The target was a protein adenylyltransferase from Methanosarcina, a member of a class of enzymes that attach AMP to proteins; the chain used may be one domain of the full protein. Its sequence was: MKEIIGIFGSYARGEEKEGSDIDVLVRFGEGASLFELVGLGDYLEDLFGISVDVVSERALHPMMKDDVLRELVPV

The starting design was an 87-residue helical minibinder with the sequence: PSRSMRKQLYKLALVLLQRTPSKRIAMKIANAVIKLAKMVDPGLAKRVEKIKKKLDKIPDTPKGKKKIRKVIKEIIKVKKKLINLLN

Folding the sequences together gives this model.
Amino acid sequence: MKEIIGIFGSYARGEEKEGSDIDVLVRFGEGASLFELVGLGDYLEDLFGISVDVVSERALHPMMKDDVLRELVPV
Amino acid sequence: PSRSMRKQLYKLALVLLQRTPSKRIAMKIANAVIKLAKMVDPGLAKRVEKIKKKLDKIPDTPKGKKKIRKVIKEIIKVKKKLINLLN
């Protein structure tokens, strides 16, 4: 099961500029593949017409995790 | 996309709309809301289209910023109804 957790980065901070990516944090269930991550990113980019960067919660580096969670705006 | 995913996409679009007052970005997000609404309720999609046309007519100037924010809130109100339809 895929779950969109929220946004982080410049859009979450209100600092986005032209060309900024929407940084989206997601949780994938067991058995999820890289293709599902890429597919979600492509779908979101087509839907919004804005560049989207999808980051899996599981792939989030521990050293970055605190910073991401601090600025996270949940959906 | 599944019913659950559509609901999450609406929520994502509305979080973005609430956090970015840029007219250019709001227009793009409104387009996304229209696409998503057409899958569930074409009548609500038409309502967002009308609101988007209103937004497009407001100049992106300091004087127009309050009006832009008010129109963005109209789109957000339609969203609550769409999310309830997906429950």

All structures, rankings and binding effects described here were computed, and none was measured in a laboratory. In the starting model, the binder met the target through its first two helices and the loop between them. Binder helix 1 ran a mostly nonpolar face, Leu9, Leu12, Ala13, Val15 and Leu16, along target residues that included Ile7, Ile22, Tyr43, Leu44, Leu47, Phe48 and Val75. Polar binder residues worked around this core: the side chains of Gln8 and Arg19 hydrogen-bonded to the target backbone at Ile4 and Ala12, and Thr20 in the loop hydrogen-bonded to target Glu16. From binder helix 2, Ile25, Ala32 and Leu36 added nonpolar contacts, while the Lys28 and Lys35 side chains reached the target backbone at Gly49 and Asp46. Each mutant below was compared with the parent sequence, meaning the best-ranked design up to that point, and replaced it only if it ranked better.

The first mutant carried p.Tyr10Leu, in binder helix 1. Tyr10 had no lasting contact with the target, although its neighbours Gln8 and Leu9 did. The mutant ranked better than the starting design and became the parent sequence. Leu10 did not touch the target either, and Gln8 lost its contact with target Glu3 while keeping its hydrogen bond to the Ile4 backbone. The contacts therefore do not explain the gain; an effect within the binder itself is possible, but was not shown.

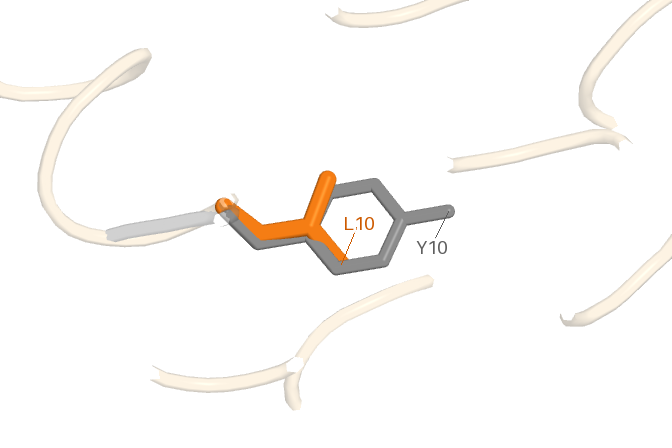
Close-up of p.Tyr10Leu, with the old side chain in gray and the new one in orange; target residues would be blue, but none lies close enough to be drawn. The close-ups each come from a single predicted structure, whose polar contacts are dashed; only those that persist from model to model count as bonds in the text.

Next came p.Leu16Phe, in the middle of the binder's contact face on helix 1. Leu16 sat among target Ile7, Tyr11, Ile22 and Phe48, a largely nonpolar pocket. With phenylalanine there, the mutant ranked far worse, and the parent sequence stayed as it was. Phe16 still met Ile7, Ile22 and Phe48 but lost Tyr11, while neighbouring Leu12 picked up a contact with Ile4. Phenylalanine is as nonpolar as leucine but bulkier, so size is the likelier problem.

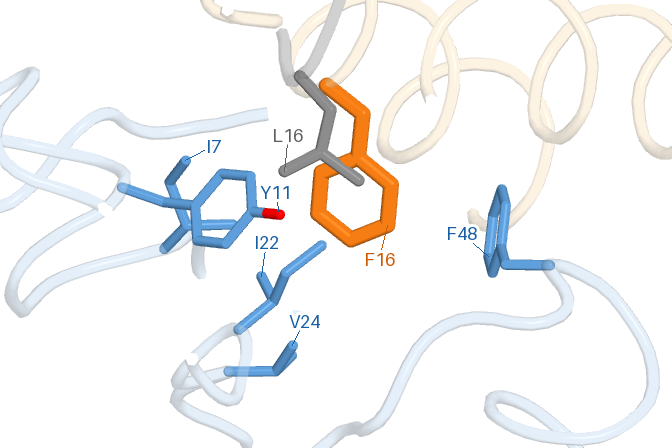
Close-up of p.Leu16Phe beside target residues Ile7, Tyr11, Ile22, Val24 and Phe48.

The double mutant p.Val15Tyr/p.Ala32Tyr changed both helices at once. On helix 1, Val15 touched target Ile7, Val73 and Val75; on helix 2, Ala32 rested against Leu47 and Phe48. The modelled interaction became much weaker, and the pair was dropped. Tyr15 gained a hydrogen bond to the backbone of target Tyr11 but lost Val75, and Tyr32 kept Leu47 but lost Phe48. The whole binder also shifted on the target: Arg19 lost both its hydrogen bond to the Ala12 backbone and its contact with Val73, and Lys28 lost its hydrogen bond to the Gly49 backbone. Two bulky side chains replacing small ones may have forced this movement, but the pair does not show which edit mattered more.

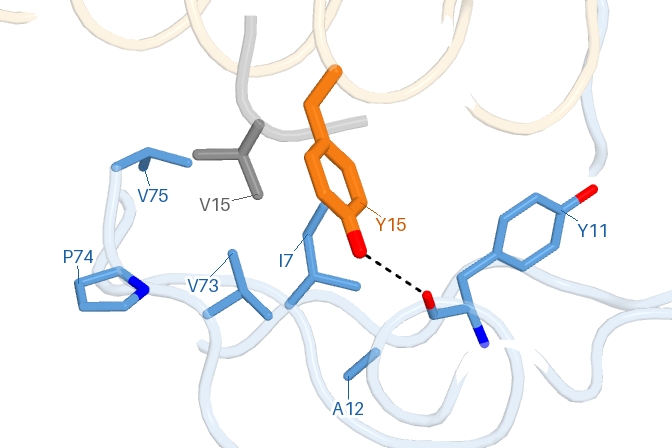
Close-up of p.Val15Tyr, with target residues Ile7, Tyr11, Ala12, Val73, Pro74 and Val75.

Position 16 was changed again, this time by p.Leu16Tyr. The parent sequence still had Leu16 in contact with target Ile7, Tyr11, Ile22 and Phe48. This mutant, too, ranked far worse and was set aside. The model could not place Tyr16 reliably, so its contacts cannot be read with any trust. Tyrosine brings both extra bulk and a polar hydroxyl group to nonpolar surroundings, and either could have contributed.

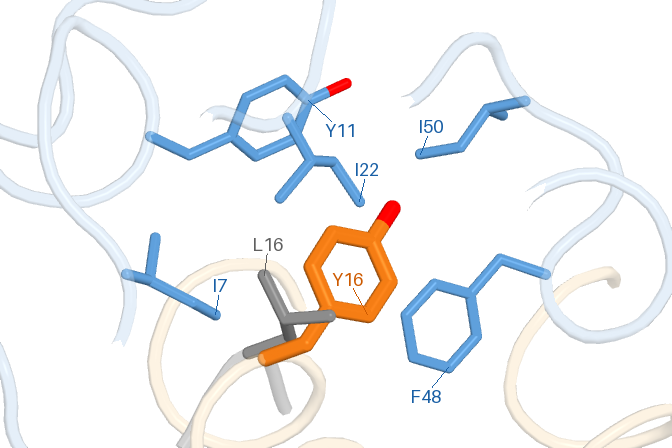
Close-up of p.Leu16Tyr near target residues Ile7, Tyr11, Ile22, Phe48 and Ile50.

A further double mutant, p.Leu16Ile/p.Thr20Asn, combined a change in the same pocket with one in the loop after helix 1. Thr20 had made a hydrogen bond to target Glu16. The mutant ranked better and became the new parent sequence. Ile16 kept all four of Leu16's target contacts. Asn20 hydrogen-bonded to the backbone of target Tyr11 and touched both Tyr11 and Glu16. Nearby, binder Arg24 formed a salt bridge with Glu16, Leu12 reached Ile4, and Ile25 exchanged Ile50 for Glu16. Asparagine's polar amide suits a site with exposed backbone, which may have helped, but this result alone could not divide the credit between the two edits.

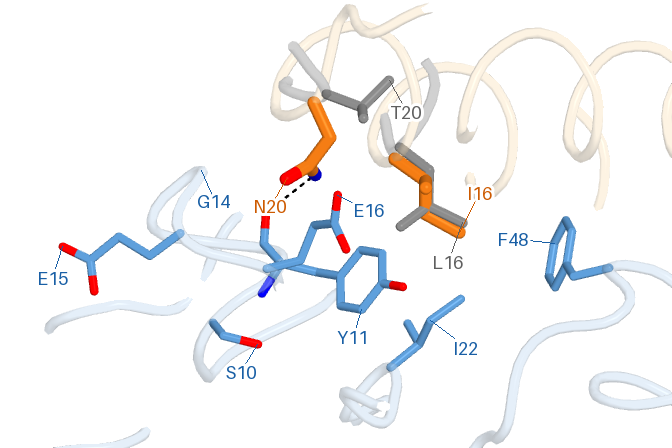
Close-up of p.Leu16Ile/p.Thr20Asn, with target residues Ser10, Tyr11, Gly14, Glu15, Glu16, Ile22 and Phe48.

Near the start of helix 1, p.Met5Phe replaced a side chain that touched only target Lys2. The mutant ranked about level with the parent sequence, which was kept. Phe5 held on to Lys2 and added Ile4 and Leu40. These extra nonpolar contacts brought no clear predicted benefit, perhaps because methionine already served well enough at this edge of the interface.

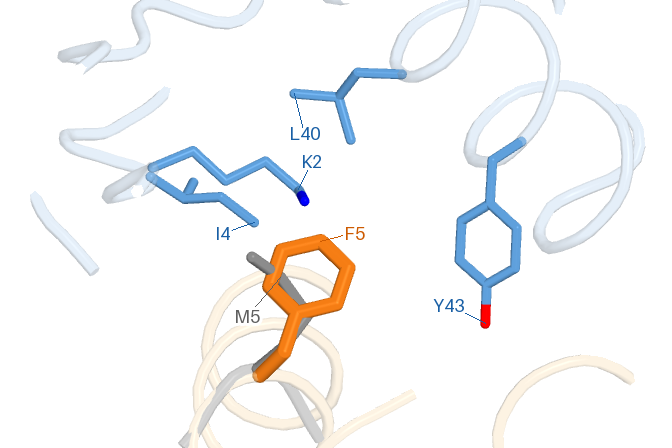
Close-up of p.Met5Phe, with target residues Lys2, Ile4, Leu40 and Tyr43.

The edit p.Lys79Leu fell in helix 4, away from the interface, where Lys79 had no lasting contact with the target. The mutant ranked better and was carried forward as the parent sequence. Leu79 made no target contact either. The one listed change was a loss: Lys35, on helix 2, no longer hydrogen-bonded to the backbone of target Asp46, though it still touched Leu47. Nothing at the interface accounts for the improvement. The edit removed a positive charge from a lysine-rich helix, which might have favoured the binder's own fold, but that is only a guess.

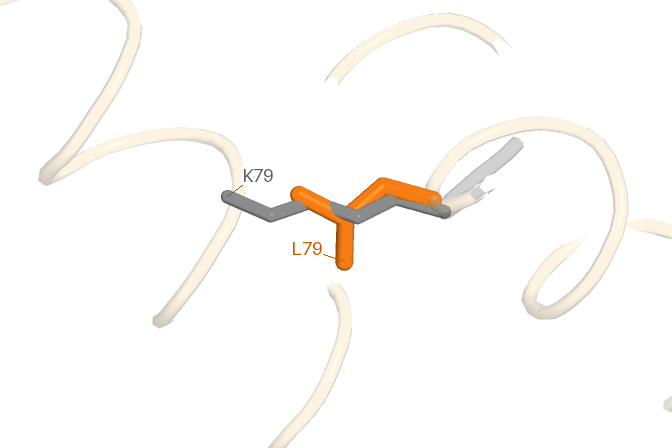
Close-up of p.Lys79Leu, where no target residue is close enough to be drawn.

With p.Ile16Leu, the original leucine returned to the pocket while Asn20 stayed in the loop. Ile16 had been touching target Ile7, Tyr11, Ile22 and Phe48. The change made no clear difference to the ranking, and the parent sequence kept Ile16. Leu16 met the same four residues, although Leu12 lost its contact with Ile4. The two side chains are equal in size and both nonpolar, so the pocket probably accepts either. This also suggests that the earlier gain from the double mutant owed more to Asn20 than to Ile16.

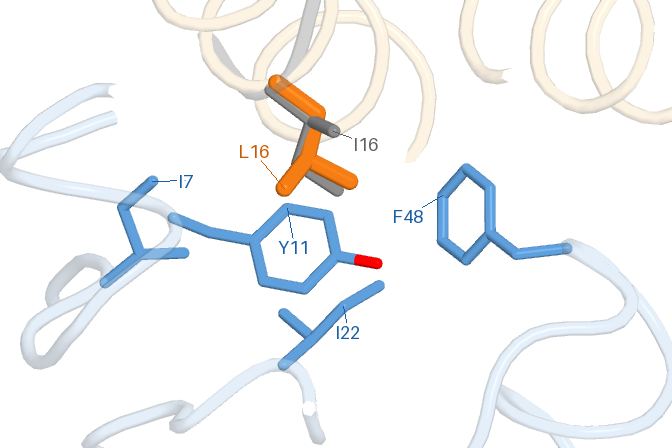
Close-up of p.Ile16Leu, with target residues Ile7, Tyr11, Ile22 and Phe48.

Helix 4 was edited again in p.Ile72Thr, at a position with no lasting target contact. The mutant ranked about the same, so the parent sequence was unchanged. Thr72 did not reach the target, and no other contact was reported to change. Exchanging a nonpolar side chain for a small polar one here thus had no visible effect on the predicted interface.

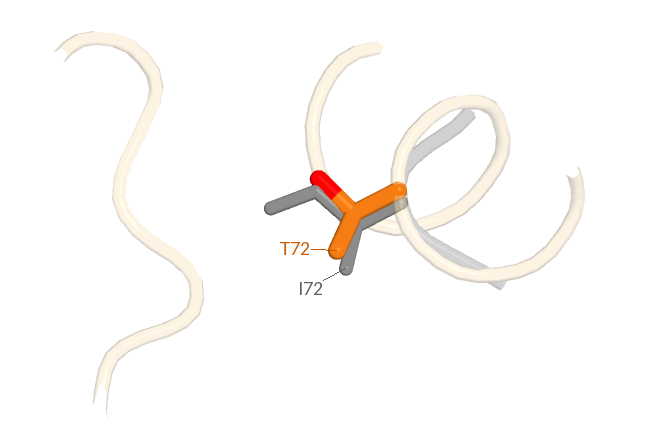
Close-up of p.Ile72Thr, with no target residue near enough to be drawn.

The double mutant p.Met5Trp/p.Arg19Leu altered both ends of the helix 1 contact face. Met5 touched target Lys2, while Arg19 hydrogen-bonded to the Ala12 backbone and touched Val73. Its ranking was close to that of the parent sequence, which remained in place. Trp5 kept Lys2 and added Ile4 and Leu40; Leu19 lost the hydrogen bond but lay against Ala12 and Val73. Leu12 lost Ile4 and Leu44, and Ile16 lost Ile7. Nonpolar contact by Leu19 may have made up for the missing hydrogen bond, but with two edits together, opposing effects could also have cancelled.

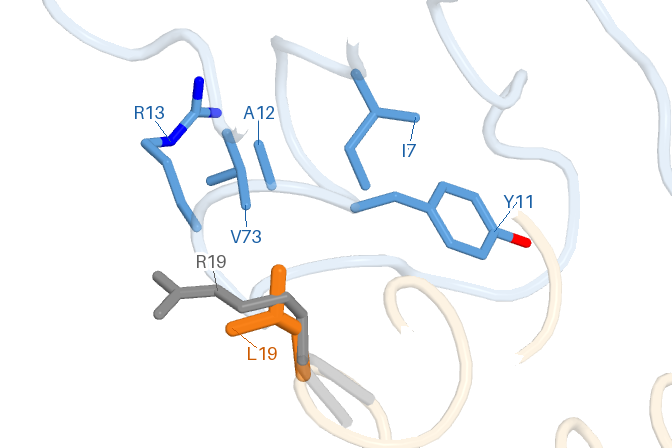
Close-up of p.Arg19Leu from the double mutant, with target residues Ile7, Tyr11, Ala12, Arg13 and Val73.

In p.Lys11Leu, a charged residue on helix 1 gave way to a nonpolar one. Lys11 touched only target Val75. The modelled interaction was neither clearly stronger nor clearly weaker, and Lys11 was retained. Leu11 made the same single contact. A nonpolar side chain should suit valine, but one contact at the margin probably offered little to gain.

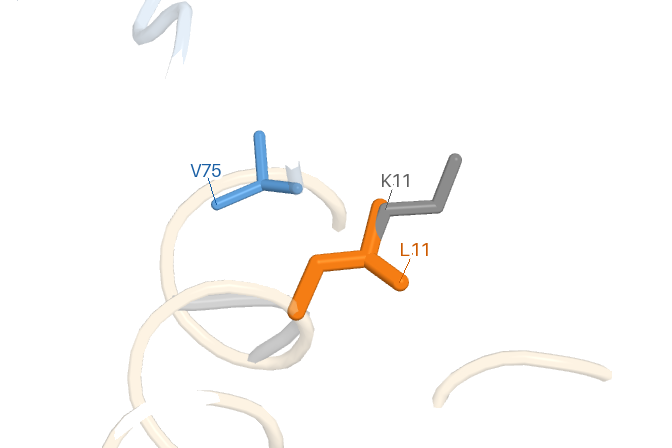
Close-up of p.Lys11Leu beside target residue Val75.

Position 32 on helix 2 was then tested by itself with p.Ala32Glu. Ala32 rested against target Leu47 and Phe48. The mutant ranked far worse, and alanine stayed in the parent sequence. Glu32 kept Leu47 but lost Phe48; Ile16 lost Tyr11, and both Lys35 and Leu36 lost Leu47. A larger, negatively charged side chain is a poor match for two nonpolar neighbours, which probably explains much of the damage.

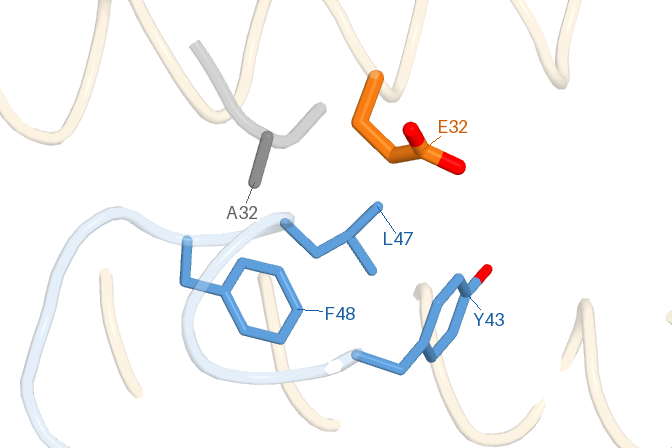
Close-up of p.Ala32Glu, with target residues Tyr43, Leu47 and Phe48.

One turn further along helix 2, p.Lys35Leu replaced a lysine whose remaining target contact was with Leu47. The result was roughly a tie, and the parent sequence held its place. Leu35 only grazed Leu47. Although leucine is the more nonpolar partner, it did not make a firmer contact, and neither residue appears critical here.

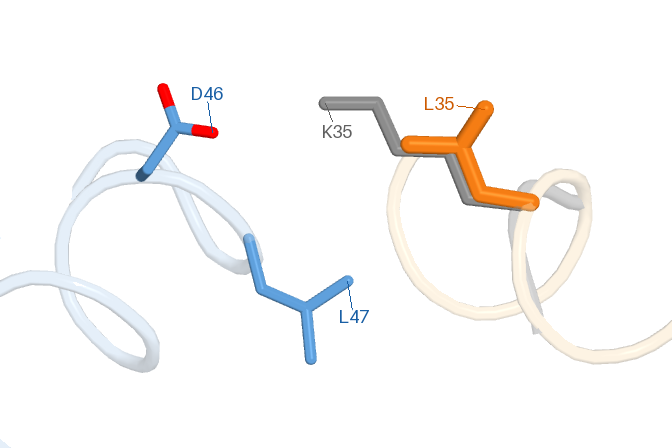
Close-up of p.Lys35Leu near target residues Asp46 and Leu47.

The mutant p.Leu12Ile/p.Asn20His paired a core position on helix 1 with the loop. Leu12 touched target Ile4, Leu44, Phe48 and Val75; Asn20 hydrogen-bonded to the Tyr11 backbone and touched Tyr11 and Glu16. Together the edits ranked far worse, and neither was kept. Ile12 exchanged Leu44 for Ile7. His20 preserved the hydrogen bond and even added Gly14 and Glu15, but Ala13 lost Phe48 and Val15 lost Val75. The contacts do not say which edit did the harm; the losses along helix 1 only hint that its fit was disturbed.

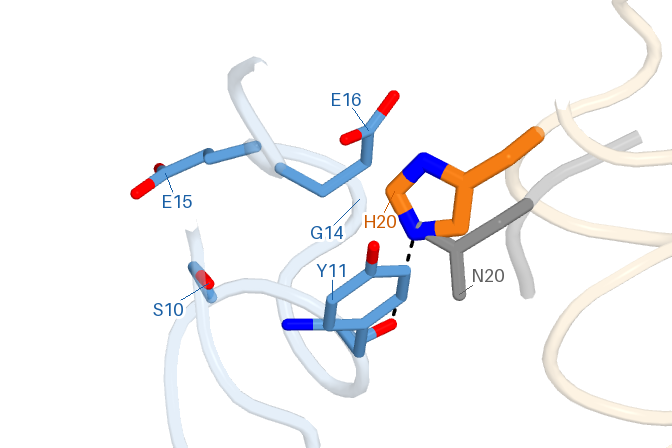
Close-up of p.Asn20His from the double mutant, with target residues Ser10, Tyr11, Gly14, Glu15 and Glu16.

In p.Leu9Tyr/p.Ala32Tyr, tyrosine entered both helices. Leu9 touched target Tyr43 and Leu47, and Ala32 touched Leu47 and Phe48. The predicted interaction weakened greatly, leaving the parent sequence as it was. Tyr9 broadened its reach to Ile4, Leu40, Tyr43, Leu44 and Leu47, yet Tyr32 lost Phe48, and Ile16 lost both Ile7 and Tyr11. More contacts at position 9 did not rescue the design. Bulk at position 32 is a plausible cause, given the result with glutamate, but the pair does not prove it.

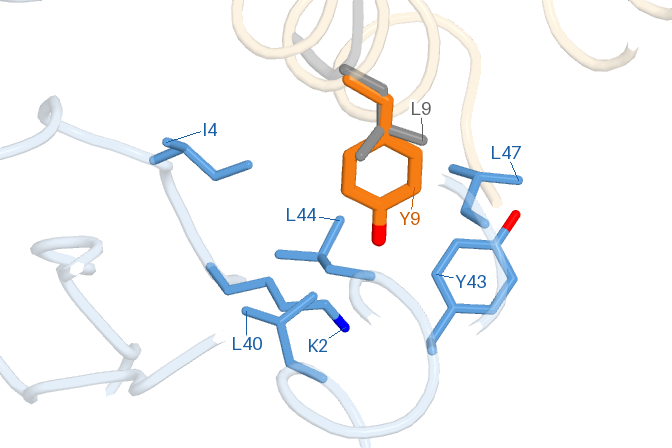
Close-up of p.Leu9Tyr from the double mutant, with target residues Lys2, Ile4, Leu40, Tyr43, Leu44 and Leu47.

Finally, p.Met5Trp was tried without a companion edit. Met5 touched target Lys2. The mutant ranked about the same as the parent sequence, and methionine was kept. Trp5 added Ile4 and Leu40 to the Lys2 contact, while Ile16 lost Ile7. A large aromatic side chain therefore seems tolerated at this edge, without a clear predicted advantage. Because the pair with p.Arg19Leu had also ranked level, leucine at position 19 appears tolerable too, at least beside Trp5.

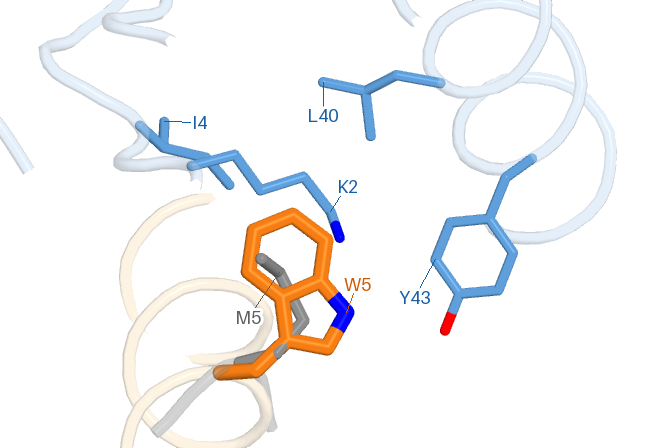
Close-up of p.Met5Trp, with target residues Lys2, Ile4, Leu40 and Tyr43.

The best-ranked design carried p.Tyr10Leu/p.Leu16Ile/p.Thr20Asn/p.Lys79Leu relative to the start and ranked far better than it, with a confidently predicted interface. Its sequence was: PSRSMRKQLLKLALVILQRNPSKRIAMKIANAVIKLAKMVDPGLAKRVEKIKKKLDKIPDTPKGKKKIRKVIKEIIKVLKKLINLLN

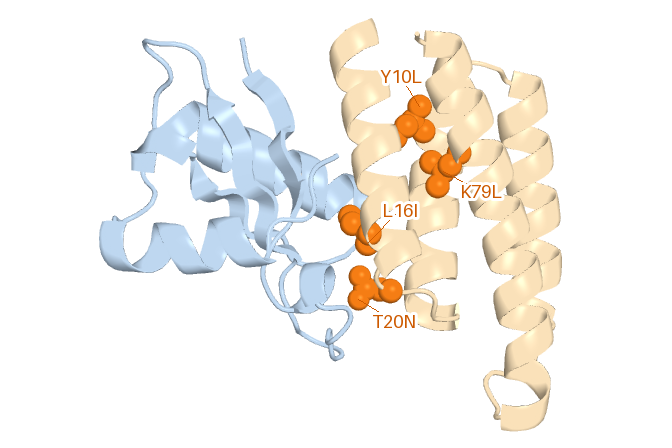
The whole final complex, with the target in pale blue, the binder in pale orange, and the side chains that differ from the start shown as orange spheres.

Overall, the predictions favored a compact, nonpolar core on this target, with polar contacts around it. Position 16 needed a medium-sized aliphatic side chain among target Ile7, Tyr11, Ile22 and Phe48: leucine and isoleucine ranked alike, whereas phenylalanine and tyrosine were far worse. Position 32 favored small, uncharged alanine against Leu47 and Phe48. Glutamate alone was strongly unfavorable there, and tyrosine appeared only in pairs that failed. Leu9, Leu12 and Val15 also lined this core and are best kept, though their replacements were tested only alongside other edits.

In the loop, asparagine at position 20 was favored for its contacts with the Tyr11 backbone and Glu16; histidine there remains unresolved because it was paired with p.Leu12Ile. At the margins, the predictions were more forgiving. Position 5 accepted methionine, phenylalanine or tryptophan, positions 11 and 35 accepted lysine or leucine, and extra contacts there did not bring a better ranking. Positions 10 and 79 improved the ranking with leucine without touching the target, so residues outside the interface deserve attention even when the contacts cannot explain their effect. The clearest things to avoid were bulk in the pocket at position 16 and a large, charged side chain at position 32.